Researcher: A phenylalanine sits on a strand at this site, with an arginine and acidic side chains for neighbours. The target is a DUF1573 domain-containing protein from an unclassified Chryseobacterium, and the binder is a nanobody, numbered sequentially along its chain.

Target: MKNLKITALLAVLAFSPFYANVISETPSFAKVIADAIKWNKESIDVGNIPQGKPKLIRFEFTNTTSKPIIIQNVAPSCGCTTADYTKTPIQPGKKGFVEASYNAAATGAFMKTVNVTTSESKTPKTLSFKGVVI

Starting binder: QVQLVESGGALVQPGGSLRLSCAASGFTLSSVSNRWYRQAPGKEREWVAGMSANGGDTSYEDSVKGRFTISRDDARNTVYLQMNSLKPEDTAVYYCNVNLRSEYWGQGTQVTVSS

Predicted starting complex, target first:
Amino acid sequence: MKNLKITALLAVLAFSPFYANVISETPSFAKVIADAIKWNKESIDVGNIPQGKPKLIRFEFTNTTSKPIIIQNVAPSCGCTTADYTKTPIQPGKKGFVEASYNAAATGAFMKTVNVTTSESKTPKTLSFKGVVI
Amino acid sequence: QVQLVESGGALVQPGGSLRLSCAASGFTLSSVSNRWYRQAPGKEREWVAGMSANGGDTSYEDSVKGRFTISRDDARNTVYLQMNSLKPEDTAVYYCNVNLRSEYWGQGTQVTVSS
């Protein structure tokens, strides 16, 4: 009878406190890194394109939040680019898009951006595309 | 009144070809980007192909590149989707889409790829 009491006390002490400490050491960084929306691509290389023929570049994202998202503004970095985008609210789990039509008027290498403001953040998202006009 | 009317959807065997048409009225297709979307049963509507305004360049979703071609006949104010090497996963209702002051969609045309 004496040995059963000692064995039960040791088993309880050995397992309970360690799991609580391991869980509390996990940083909360993962919750901050899970972004509100997920872009399929943020930078697109279109390669060599002919001068004077507009190039269509498409960016897509998924609304991974629990709330509808509205694209509020899409601002290209230059007048050489026009933009189109999803005009209706993007429901949770659904996709939205931003399209850029680049006029390809100047020869040579280029790198251009499109800044996207959504209802999820006041900080614009920067999308980029690059290539060479030949 | 702005209107988009898709046609050309059919039942076709795997490996077959089909051409969809979208006739537009009330505006000129070349003044805006033209887009094809599809929606499979129980799935979200997904973008397939696009063409810039003024006969600009084209863009395609990765799974259809090399098999599908978007084109436009400005004289008929009609945009097309040529679909080659069709697969069962291409089974969907296909829609054309434009953005003017608001988004406009056709009623859709059913494509079924089945042996």

Modeller: All structures and changes in binding here are computed, and none is measured. Initially, binder R35 in CDR1 lies against that phenylalanine, F97, and forms salt bridges with target D84 and E99, despite the nearby positive charge of target R58. Binder W47 rests on R58, and binder N99 hydrogen-bonds to the backbone of target Y85. Each design is compared with the baseline, the best one so far.

Researcher: True or false: S33E+R35G boosts predicted affinity.

Modeller: False, it goes down, and the binder has no reliable placement. Glycine cannot supply R35's salt bridges, and S33, which grazes target E99, becomes an acid near an acid. Either substitution could be responsible.

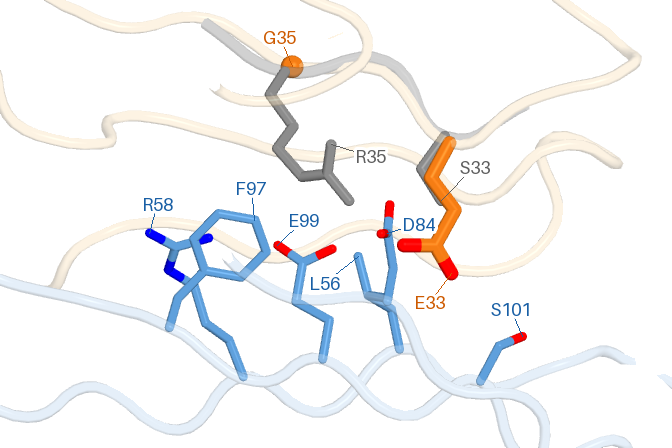
S33E+R35G overlaid on the earlier pose near target D84, F97 and E99, with old side chains gray, new ones orange and target residues blue. These views use one predicted model apiece and draw its polar contacts as dashes; only those that persist from model to model count as bonds in the text.

Researcher: Suppose we swap in D57V. Is that an upgrade?

Modeller: No, a predicted downgrade. Binder D57 in CDR2 rests against target P54. Valine might seem suited to a proline ring, but its contacts are uncertain because the complex is poorly defined.

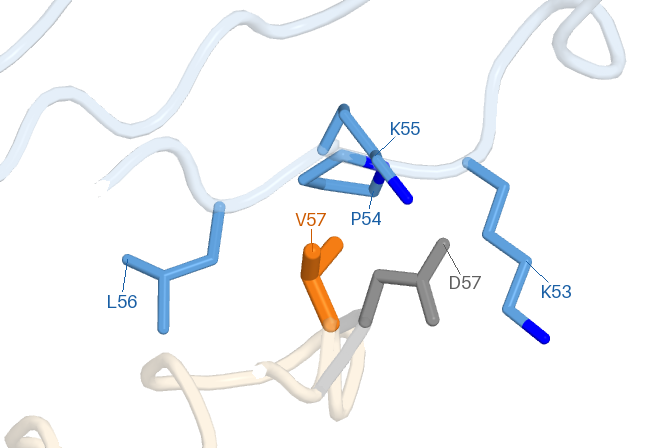
D57V overlaid on the earlier pose, beside target P54, K55 and L56.

Researcher: Does the binder attach better after R35K+T58R?

Modeller: No, less well in the prediction, with no dependable arrangement. Lysine keeps R35's charge but lacks the broad guanidinium group that may help span target D84 and E99. Binder T58 has no lasting contact, though its substitution could also contribute.

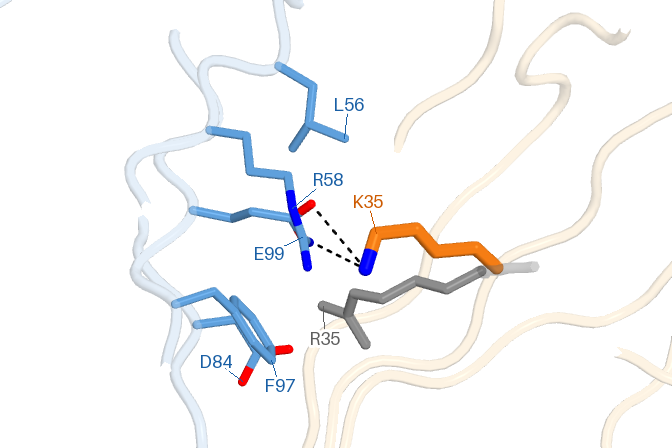
R35K with target R58, D84, F97 and E99.

Researcher: True or false: T58Y alone raises affinity.

Modeller: False, computed affinity falls. This CDR2 threonine has no stable contact to lose, and the tyrosine design cannot be placed with certainty, so the contacts leave the drop unexplained.

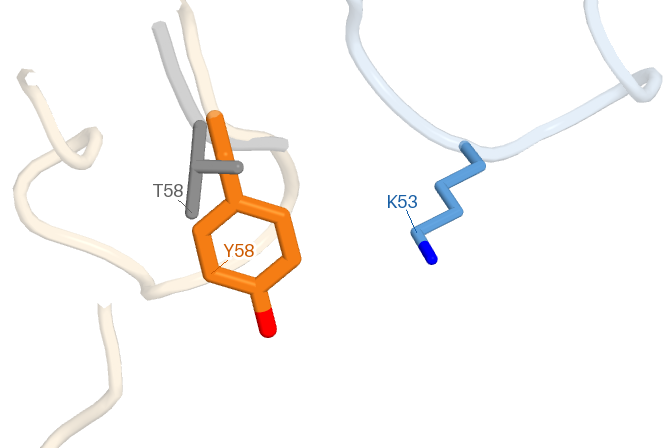
T58Y with target K53.

Researcher: Would G56V be an upgrade?

Modeller: No, it is modelled as a downgrade, with an uncertain binding position. Binder G56 makes no consistent contact. Glycine allows backbone angles that valine resists, so CDR2 may need that freedom.

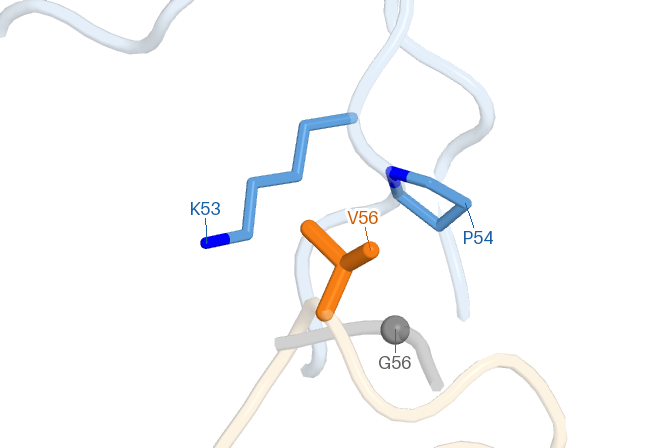
G56V overlaid on the earlier pose, near target K53 and P54.

Researcher: Does D57I make it attach better?

Modeller: No, predicted attachment weakens, and no well-defined contact replaces the one with target P54. Since valine fares similarly, I infer that this position prefers aspartate's polarity to a branched hydrocarbon.

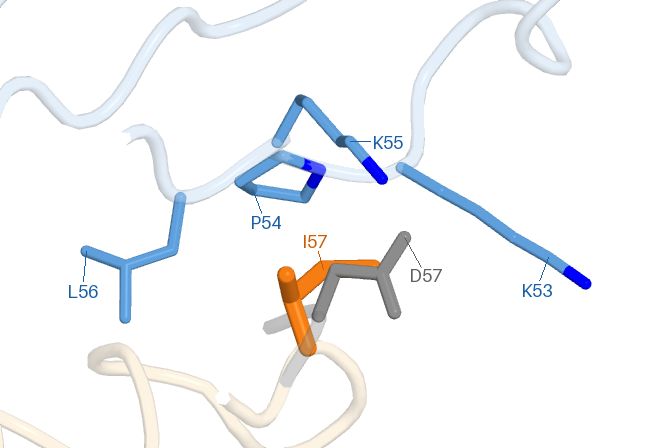
D57I beside target P54, K55 and L56.

Researcher: True or false: G56F increases affinity.

Modeller: False, it is expected to decrease, and the complex is again unresolved. Both replacements for this non-contacting glycine do worse, consistent with a loop that tolerates bulk poorly here.

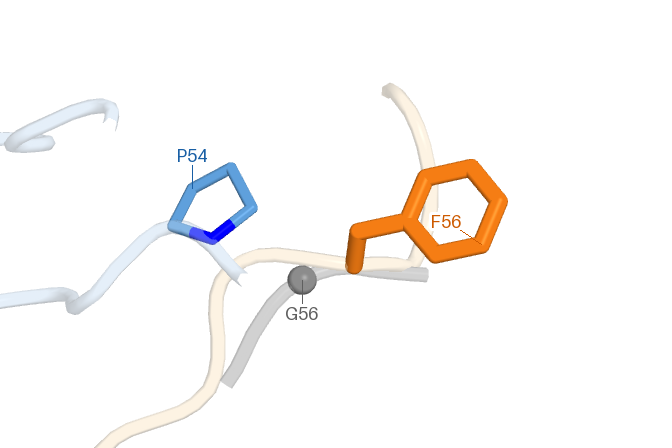
G56F with target P54.

Researcher: Suppose we try S59R+E103Y. An upgrade?

Modeller: No, a computed downgrade, without a trustworthy placement. Binder S59 lies on target L56, while E103 in CDR3 brushes target T86 and T88. Arginine could be repelled by target R58, and tyrosine removes an acid near target K87, but the effects cannot be separated.

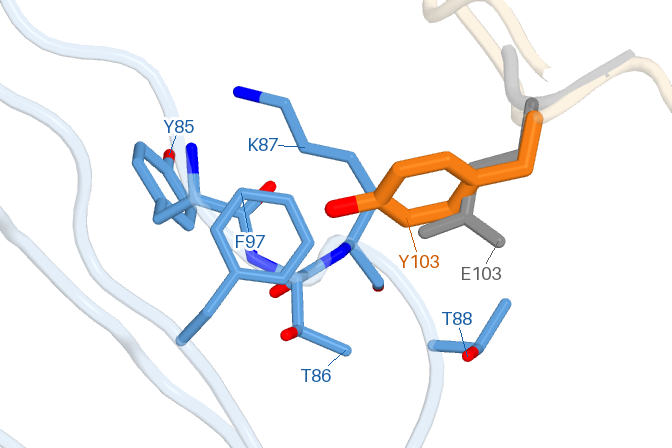
E103Y overlaid on the earlier pose, near target T86, K87 and T88.

Researcher: Does it attach better with R35N?

Modeller: No, it is predicted to attach less well, and where it sits becomes unclear. Asparagine is short and neutral, so it cannot reproduce the salt bridges to target D84 and E99, which probably explains the loss.

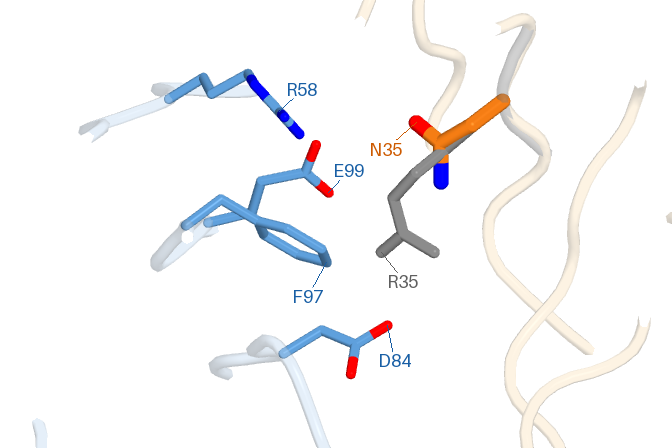
R35N overlaid on the earlier pose, with target R58, D84, F97 and E99.

Researcher: True or false: R101G improves affinity.

Modeller: False, modelled affinity drops and the orientation is uncertain. Binder R101 has no persistent target contact to account for this. Glycine may simply loosen CDR3.

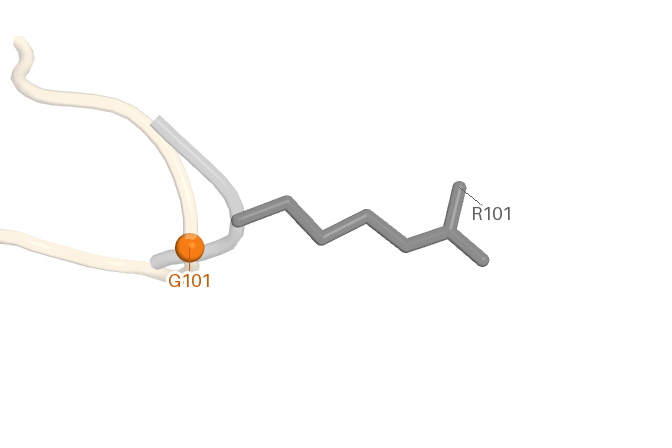
R101G, with no target residue close enough to draw.

Researcher: Would swapping in S33I be an upgrade?

Modeller: Yes, a predicted upgrade, and it becomes the baseline. Where serine only grazes target E99, isoleucine fits against both E99 and L56, probably burying more nonpolar surface. Elsewhere, binder D57 gains a hydrogen bond to the L56 backbone and binder E103 settles against target T88, although binder S59 eases away from L56.

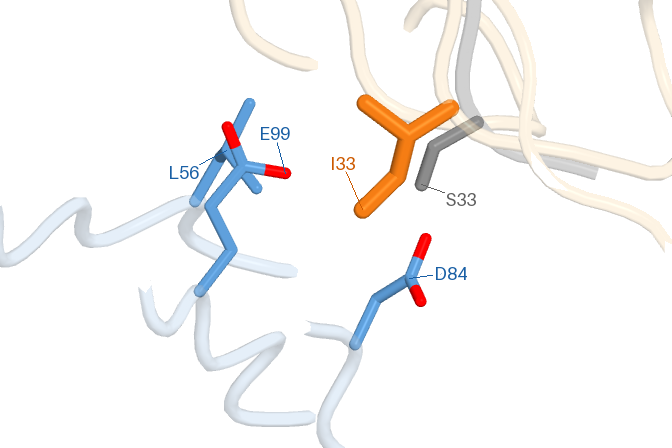
S33I with target L56, D84 and E99.

Researcher: On that baseline, does R35Q+D57A attach better?

Modeller: No, far less well by prediction, with no credible placement. Glutamine gives up R35's charge. In this baseline, D57 forms a salt bridge with target K55 besides its hydrogen bond to L56, and alanine removes the carboxylate. Both losses plausibly matter, in unknown proportions.

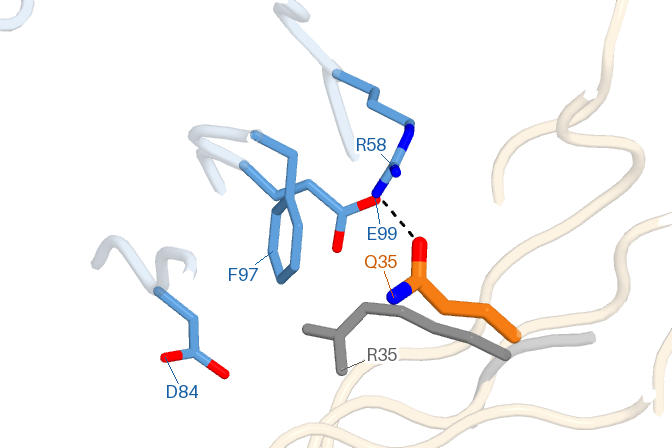
R35Q with target R58, D84, F97 and E99.

Researcher: True or false: S52D boosts affinity.

Modeller: True, predicted affinity rises greatly, making this the baseline. The CDR2 serine only skims target L56. Aspartate lies against it and hydrogen-bonds to target S101, so the gain likely comes from extra reach and a well-placed acceptor.

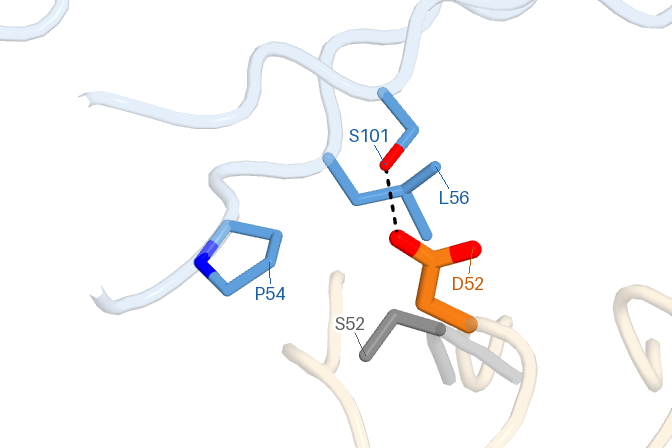
S52D with target P54, L56 and S101.

Researcher: Suppose we add N54K+S59L. Is that an upgrade?

Modeller: Yes, a computed upgrade, and both substitutions join the baseline. Binder position 54 goes from no regular contact to a glancing one with target P54. Binder position 59 goes from brushing target L56 to lying along L56, I57 and R58. Leucine suits that strand's nonpolar surface and looks the likelier contributor, but neither substitution is tested alone.

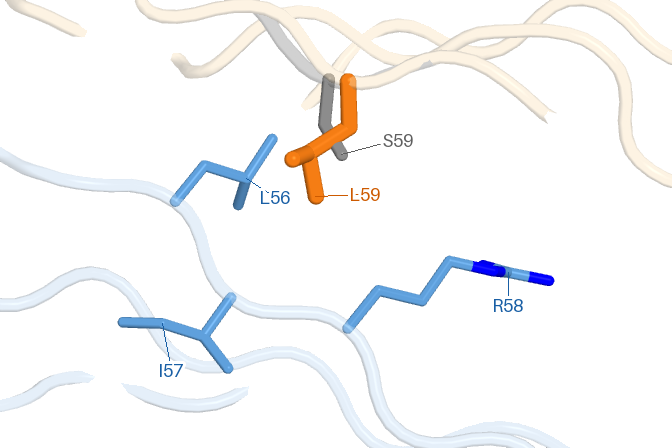
S59L with target L56, I57 and R58.

Researcher: Does the binder attach better after R35H?

Modeller: No, it is predicted to attach far less well, so the baseline stands. Histidine still touches target F97 and avoids the like charge near target R58, but the salt bridges to D84 and E99 become hydrogen bonds. Binder N99 also loses its bond to the target's Y85 backbone. Arginine's charge and reach seem to outweigh its repulsion.

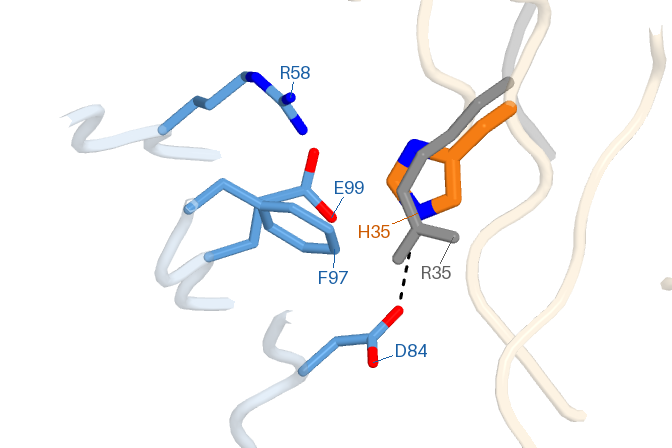
R35H with target R58, D84, F97 and E99.

Researcher: Which design is best overall?

Modeller: The one carrying S33I+S52D+N54K+S59L, predicted to bind far better than the start, with a confidently modelled interface.

Final binder: QVQLVESGGALVQPGGSLRLSCAASGFTLSSVINRWYRQAPGKEREWVAGMDAKGGDTLYEDSVKGRFTISRDDARNTVYLQMNSLKPEDTAVYYCNVNLRSEYWGQGTQVTVSS

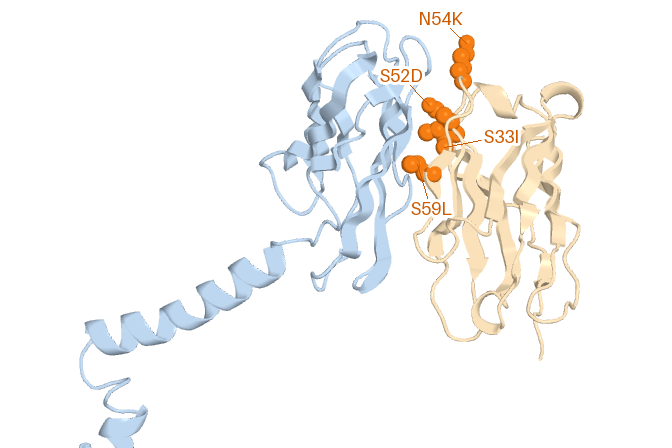
The final complex, with the target pale blue, the binder pale orange and side chains that differ from the start as orange spheres.

Researcher: What does this target want from a binder?

Modeller: The predictions favor arginine at binder position 35, bridging target D84 and E99 while lying on F97. Around target L56, they favor nonpolar side chains, isoleucine at 33 and probably leucine at 59. They also favor aspartate at 52 for target S101, and at 57 for target K55 and the L56 backbone.

Unchanged binder residues complete the modelled interface. In the framework, W47 rests on target R58 and E44 forms a salt bridge with target K94. In CDR3, N99 hydrogen-bonds to target D84 and Y85, and E103 to target K87 and T88.

The predictions argue against replacing binder R35, putting branched hydrocarbons at 57, or adding bulk at 56. They also disfavor tyrosine at 58 and glycine at 101, so even a position without steady target contact is not necessarily free to change.